# Nanobody replacements against a Conexibacter enoyl-CoA hydratase/isomerase

The target is an enoyl-CoA hydratase/isomerase family protein from Conexibacter sp. W3-3-2.

Target sequence: MFRQVELHPLPVVAAVNGLTIAGGLELALACDFIVASSTARIADGHATYGLFPGAGGAVRLPRRIGTARAKLLLFTGQSRTAVEMEQWGLVDVVADPDALEADVQAICAEIAQRSPVGVRRMKQVVNDQESLPVDRGLRMELDACQIHLGTEDVAEGLAAFNDHRAPKFPGR

Starting nanobody, numbered sequentially: QVQLQESGGGLVQAGGSLRLSCAASGSISSDYLLTWYRQAPGKQREWVATMYSTGKTRYASSVEGRFTLSRDNAKNTVYLQMNSLKPEDTAVYYCNLQEPYDEYWGQGTQVTVSS

Modelled complex:
């Protein structure tokens, strides 16, 4: 189920404003990055009741925070604050509670100023390289770069740079 | 079961000070967040400040530099020292205690700042 979020052509941001547990954590792990309120808490929580993280929690959590910290959270069922999880690499941005939506929208607005086809291609390479040896990942990256250099977005970006103006990317 | 009691509210003139207390009764986890919120009539509840169990504090920009959190662990009490009060600080102030899996609210204490 959550692979559809991971494979979505556009960036997907998780906004965490309270206690995120079990399936909620697994959904957030499938997003491209996590912005959380400073008052949020995050847990897997399955082990507390003898359940199992069947939506990718055991696979994706260690990729964010490493295997030892992932095992600690998975085995104990502990919740941790978003501030702690930023230090561990699970939470990418911590926002004040009343600023969470505005901070997420500001990040999205920055992304919206970029080439849409470029951003899509960057996401595909970043995601796909995790299942490749480094040398194959670098080949895939080079092939993606060659395709991207032929786009109208690159032509617009170069023109805007030379003209000292903001680009207006056609998305192609 | 945890119960929270706020105290220390009242009427004060602009520029004055108050200290709010949030006392927790019952057994509380050593791993908690204590947060102050406030709500003026007709407005949405607003985050004011949070104290983490480590002693770290965070403040809303509207109160930073004027409000200070402190605690007395022996009394299970967190204090909000409010200095340089403005009429805009007028609200009911609520404390919120967040444990790993449970959340508790106080009933609130009125703070009124007159010009």
């Amino acid at each position: 189920m959550f692979r559809q979020v991971e494979l979505h052509p556009l960036p997907v941001v998780a906004a965490v404003n309270g206690l995120t547990i079990a399936g909620g954590l697994e959904l957030a792990l499938a997003c491209d990055f996590i912005v959380a309120s400073s008052t949020a808490r995050i847990a897997d929580g399955h082990a507390t009741y003898g359940l199992f993280p069947g939506a990718g929690g055991a696979v994706r959590l260690p990729r964010r925070i490493g295997t030892a910290r992932a095992k600690l959270l998975l085995f104990t069922g502990q919740s941790r604050t978003a501030v702690e999880m930023e230090q561990w690499g699970l939470v990418d941005v911590v926002a004040d509670p009343d600023a969470l939506e505005a901070d997420v929208q500001a990040i999205c607005a920055e992304i919206a100023q970029r080439s849409p086809v470029g951003v899509r291609r960057m996401k595909q390479v970043v995601n796909d390289q995790e299942s490749l040896p480094v040398d194959r990942g670098l080949r895939m990256e080079l092939d993606a770069c060659q395709i991207h250099l032929g786009t109208e977005d690159v032509a617009e970006g170069l023109a805007a740079f030379n003209d000292h103006r903001a680009p207006k990317f056609p998305g192609r | 079961q945890v119960q929270l009691q706020e105290s220390g509210g009242g009427l004060v003139q602009a520029g004055g000070s108050l200290r709010l207390s949030c006392a927790a009764s019952g057994s509380i986890s050593s791993d908690y967040l204590l947060t102050w919120y406030r709500q003026a009539p007709g407005k949405q509840r607003e985050w004011v400040a949070t104290m983490y169990s480590t002693g770290k504090t965070r403040y809303a920009s509207s109160v930073e530099g004027r409000f200070t959190l402190s605690r007395d662990n022996a009394k299970n009490t967190v204090y909000l020292q409010m200095n340089s009060l403005k009429p805009e600080d007028t609200a009911v102030y609520y404390c919120n205690l967040q444990e790993p899996y449970d959340e508790y609210w106080g009933q609130g204490t009125q703070v009124t700042v007159s010009s």

All structures and changes in binding described here are computed, and none has been checked by experiment.

## CDR2 beside the target's D96

The first variant, R58Y in the nanobody's CDR2, is predicted to diminish binding sharply. In the starting design, which is the incumbent, R58 rests against the target's S38 and forms a salt bridge with its D96. Tyrosine cannot supply that charge, and the variant yields no reliable model of the complex.

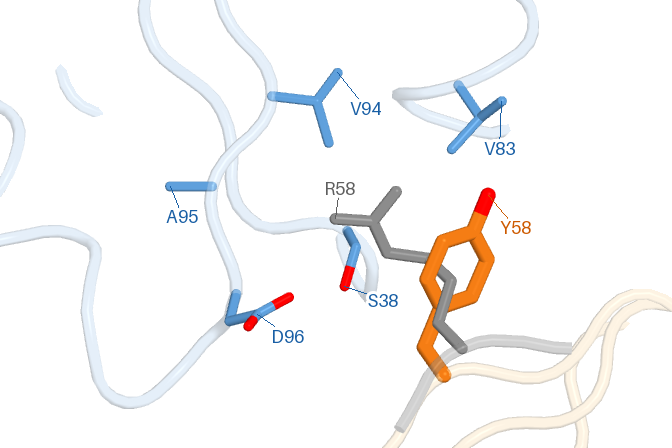
R58Y, with the old side chain in gray, the new one in orange, and target residues including S38 and D96 in blue. In every panel, a dashed line is a polar contact in that particular model; some don't hold up in repeat predictions, and the text doesn't count them.

With R58F, predicted affinity is also far lower. Phenylalanine offers the target's D96 neither a charge nor a hydrogen bond, and again the binding arrangement is uncertain.

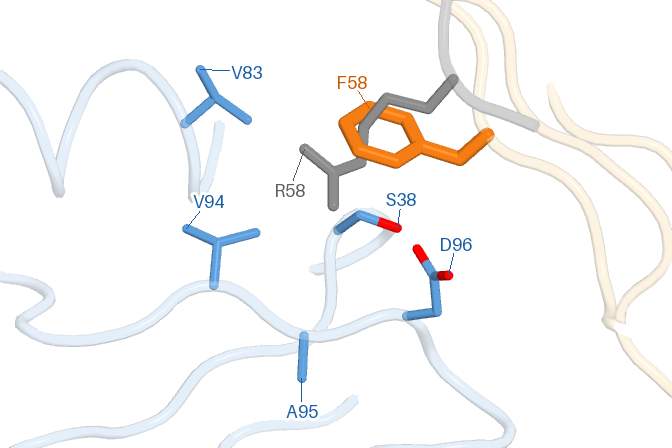
R58F near the target's S38, V83 and D96.

R58S is predicted to diminish binding. Serine only grazes the target's S38 and D96, and several contacts elsewhere shift. All three replacements remove the salt bridge, which suggests that a long, positive side chain matters here.

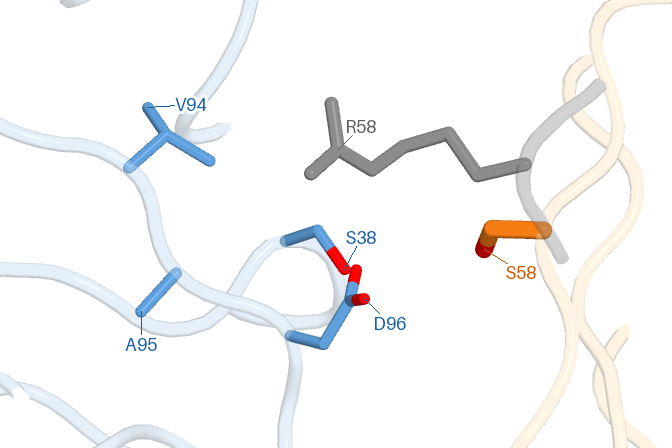
R58S near the target's S38 and D96.

Next door, Y59R leaves predicted affinity about the same. Tyrosine and arginine alike only brush the target's D96, so the added charge apparently goes unused. The incumbent stays.

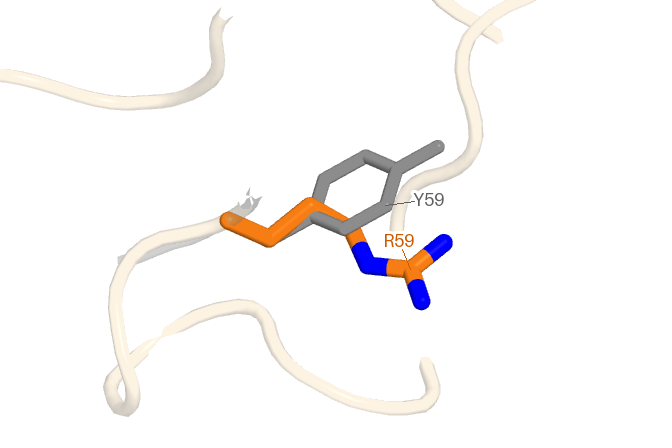
Y59R, with no target residue close enough to be drawn.

## CDR3 and CDR1 around the target's T39 and R41

Q98W, in CDR3, gives lower predicted affinity. Glutamine hydrogen-bonds to the backbone of the target's T39, whereas tryptophan lies against its G18, L19, A40 and R41. The nanobody's Y101 also loses its hold on the target's I21 and G77 backbone. The extra surface seems not to repay these losses.

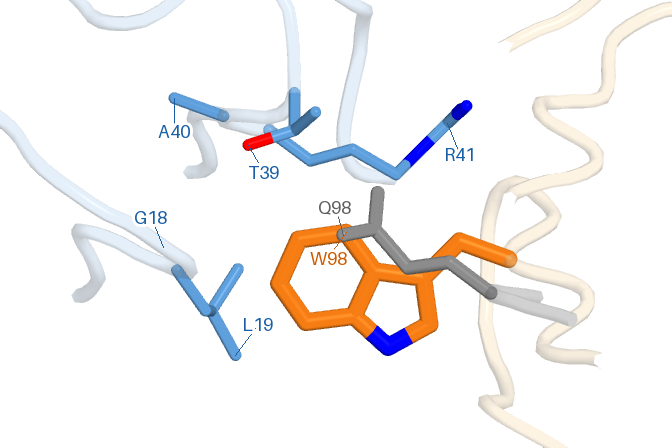
Q98W among the target's G18, L19, T39, A40 and R41.

The pair L33N/Y59D is predicted to diminish binding. In CDR1, L33 sits against the target's T39 and T81, and asparagine trades that fit for a hydrogen bond to its R41. The nanobody's D59 makes no lasting contact. Lost packing is a plausible cause, but the two effects cannot be separated.

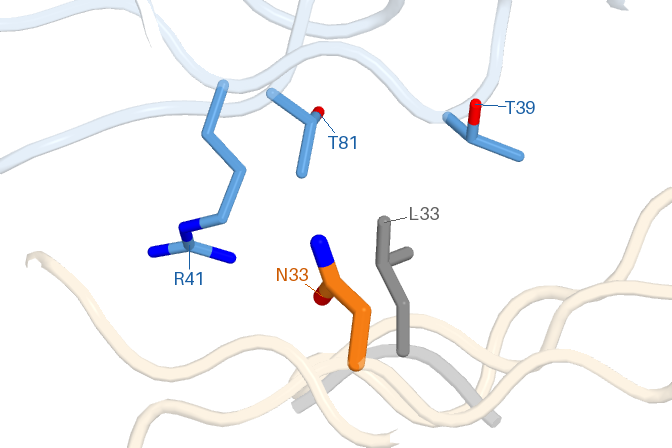
L33N beside the target's T39, R41 and T81.

Q98R is predicted to boost binding and becomes the incumbent. Arginine keeps the hydrogen bond to the backbone of the target's T39, adds one to its side chain, and lies along the target's G18 and R41. The nanobody's L33 and E99 also gain contact with R41, and its P100 settles against the target's S79. Arginine probably suits this site because it adds surface, as tryptophan does, while still bonding to T39.

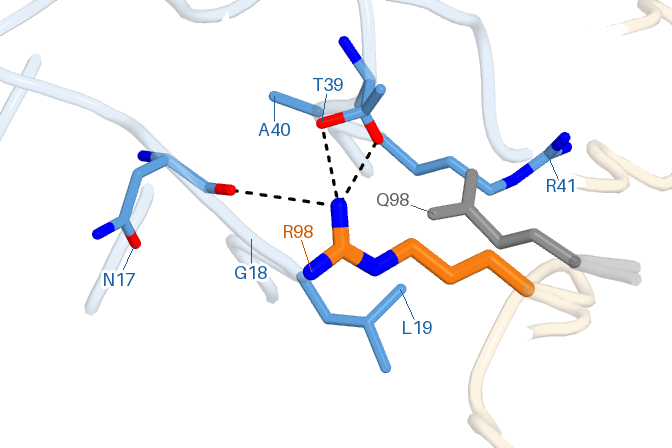
Q98R among the target's G18, T39 and R41.

Further along CDR3, D102S/E103N makes predicted affinity much lower, with no dependable model of the complex. Both original residues only skim the target's L19, so direct contacts do not explain the result.

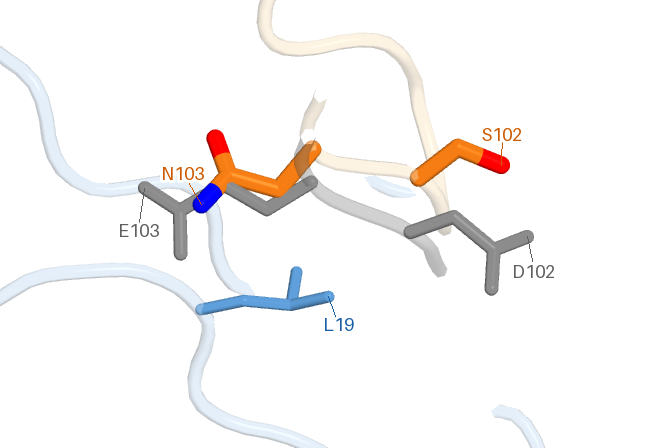
D102S/E103N near the target's L19.

D31N/R98K is predicted to diminish binding. In CDR1, D31 forms a salt bridge with the target's R41, which asparagine exchanges for hydrogen bonds to R41 and the target's S79 backbone. Lysine keeps the charge at nanobody position 98 and touches the target's L19 and R41, but loses the bonds to T39. Either change could be responsible.

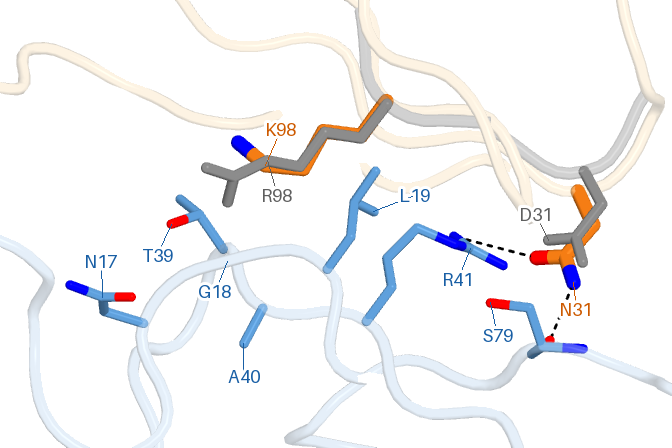
D31N/R98K with the target's L19, T39, R41 and S79.

D31N alone also gives lower predicted affinity. The same hydrogen bonds replace the salt bridge, and the nanobody's E99 loses its backbone bond to the target's R41. In this incumbent, the charge pair appears to be worth more than the neutral bonds.

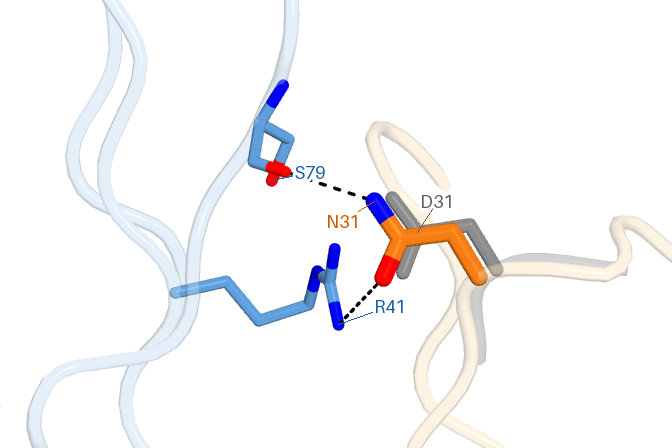
D31N beside the target's R41 and S79.

## Side chains around the target's T81

For D31H/Y52L, predicted affinity is far lower, and the complex cannot be modelled with confidence. Histidine removes the acidic partner of the target's R41. Leucine lacks the hydroxyl and ring of CDR2's Y52, which hydrogen-bonds to the target's S38 backbone and covers its T81 and V83. The share of each replacement is unknown.

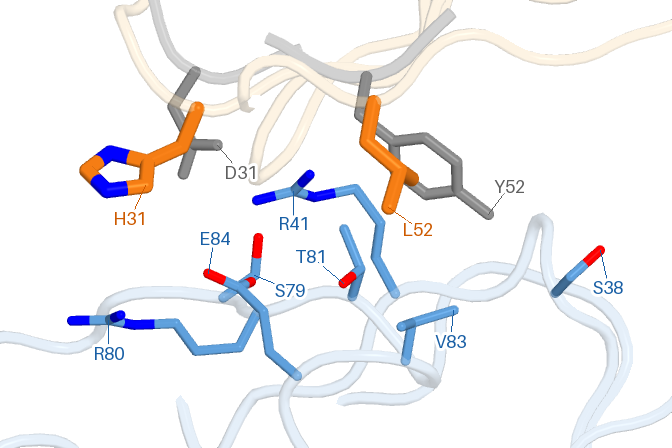
D31H/Y52L with the target's S38, R41, T81 and V83.

L33Q/Y101I is predicted to diminish binding greatly. Glutamine hydrogen-bonds to the target's R41 and T39 backbone but gives up leucine's contact with T81. In CDR3, Y101 nestles against the target's I21, T48 and Y49 and bonds to T48 and the G77 backbone, while isoleucine merely brushes the target's L19. The new polar contacts apparently cannot offset the combined losses.

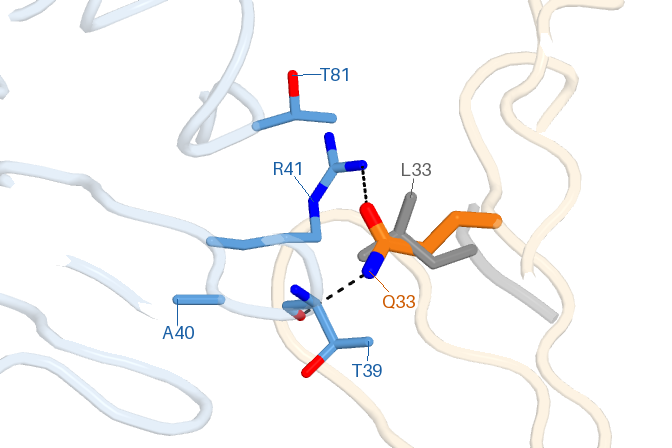
L33Q beside the target's T39, R41 and T81.

With L33F, predicted affinity is much lower. Phenylalanine touches the target's T39, R41 and T81 just as leucine does, but the nanobody's T50 loses contact with T39 and its P100 no longer leans on the target's S79. The larger ring may hold the neighboring surfaces apart.

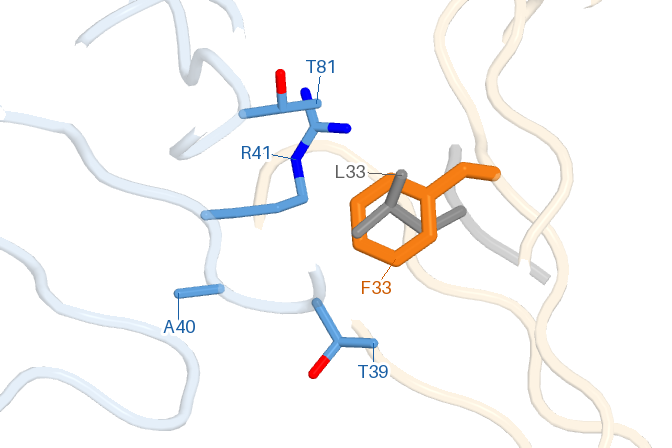
L33F against the target's T39, R41 and T81.

## The loops facing the target's S79 and its neighbors

P100D, in CDR3, is predicted to boost binding and joins Q98R in the incumbent. Aspartate keeps the backbone hydrogen bond to the target's S79, though proline's snug fit there is lost, as is the bond from the nanobody's E99 to the target's R41. The contacts do not explain the gain. In the new model, the nanobody's D31 also lies close to the like-charged E84 of the target.

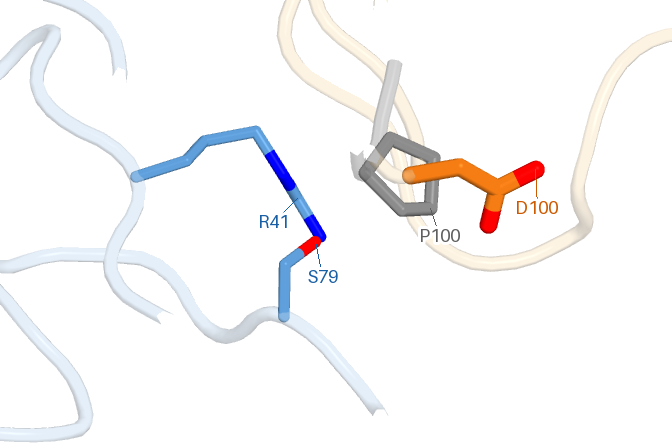
P100D near the target's R41 and S79.

Y101I on its own gives lower predicted affinity. Tyrosine contacts the target's I21, A43, G45, T48 and Y49 and hydrogen-bonds to T48 and the G77 backbone. Isoleucine reaches only the target's L19, and the nanobody's R98 slips away from L19 and R41. This site seems to need tyrosine's reach and polar tip.

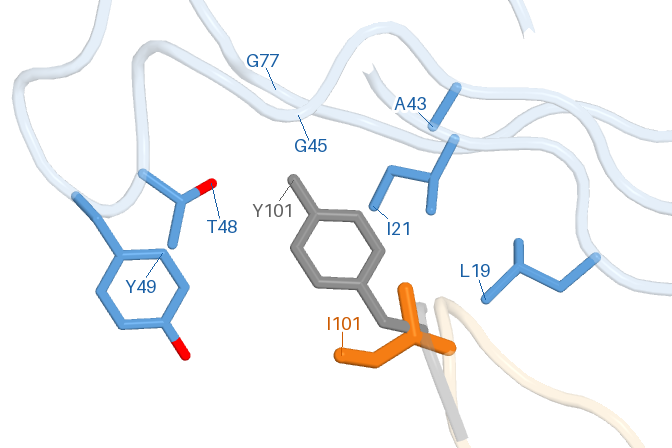
Y101I among the target's L19, I21, T48, Y49 and G77.

D31N/T35S, both in CDR1, is predicted to boost binding, and both replacements enter the incumbent. The nanobody's D31 pairs with the target's R41 but sits near its acidic E84, whereas asparagine hydrogen-bonds to both. At nanobody position 35, serine, like threonine, hardly reaches the target's T39. Relief of the repulsion that appeared with P100D could explain why this outcome differs from that of D31N alone, but a contribution from T35S cannot be excluded.

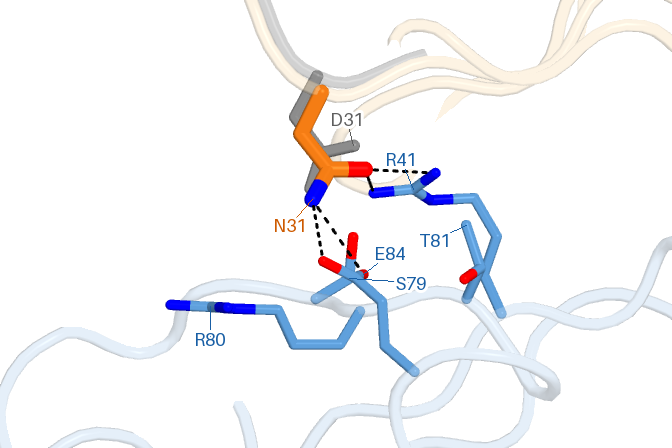
D31N between the target's R41 and E84, with S79 and T81 nearby.

Y52H/D100N is predicted to diminish binding sharply. Histidine still touches the target's T81 but loses V83 and the hydrogen bond to the S38 backbone. Asparagine keeps the backbone bond to the target's S79 while dropping the negative charge. The visible losses point toward the nanobody's Y52, although neither replacement is isolated.

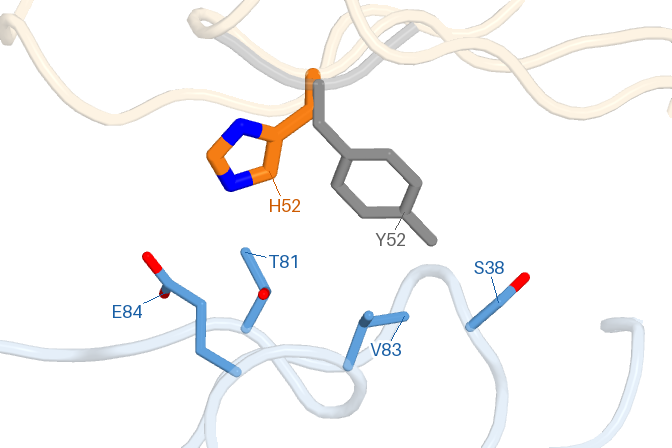
Y52H near the target's S38, T81 and V83.

## The assembled interface

The best design carries D31N/T35S/Q98R/P100D. Its interface is modelled with confidence, and its predicted affinity is far higher than that of the starting nanobody.

Final sequence: QVQLQESGGGLVQAGGSLRLSCAASGSISSNYLLSWYRQAPGKQREWVATMYSTGKTRYASSVEGRFTLSRDNAKNTVYLQMNSLKPEDTAVYYCNLREDYDEYWGQGTQVTVSS

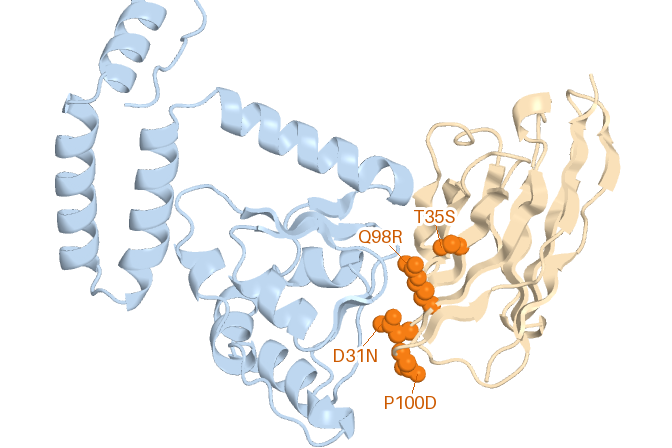
The final complex, with the target in pale blue, the nanobody in pale orange, and side chains that differ from the start as orange spheres.

The predictions favor arginine at two nanobody positions: 58, to pair with the target's D96, and 98, to hydrogen-bond to its T39 and lie along R41. They favor tyrosine at 101, reaching the target's I21, T48 and G77, and a medium-sized aliphatic leucine at 33, against its T39 and T81. Tyrosine also looks suited to position 52, spanning the target's S38, T81 and V83, though it is only replaced in pairs. The framework's W47 contacts the target's D96, P97 and D98 but is never varied.

Aspartate is favored over proline at nanobody position 100, for unclear reasons. Position 31 needs a partner for the target's R41: aspartate is preferred before P100D, and asparagine, together with T35S, after it, when the target's E84 is close.

The predictions argue against the uncharged residues tried at nanobody position 58, bulky rings at 33 or 98, isoleucine at 101, and replacing D102 and E103 together. Polar residues at 33 also fare poorly, though only paired variants test them.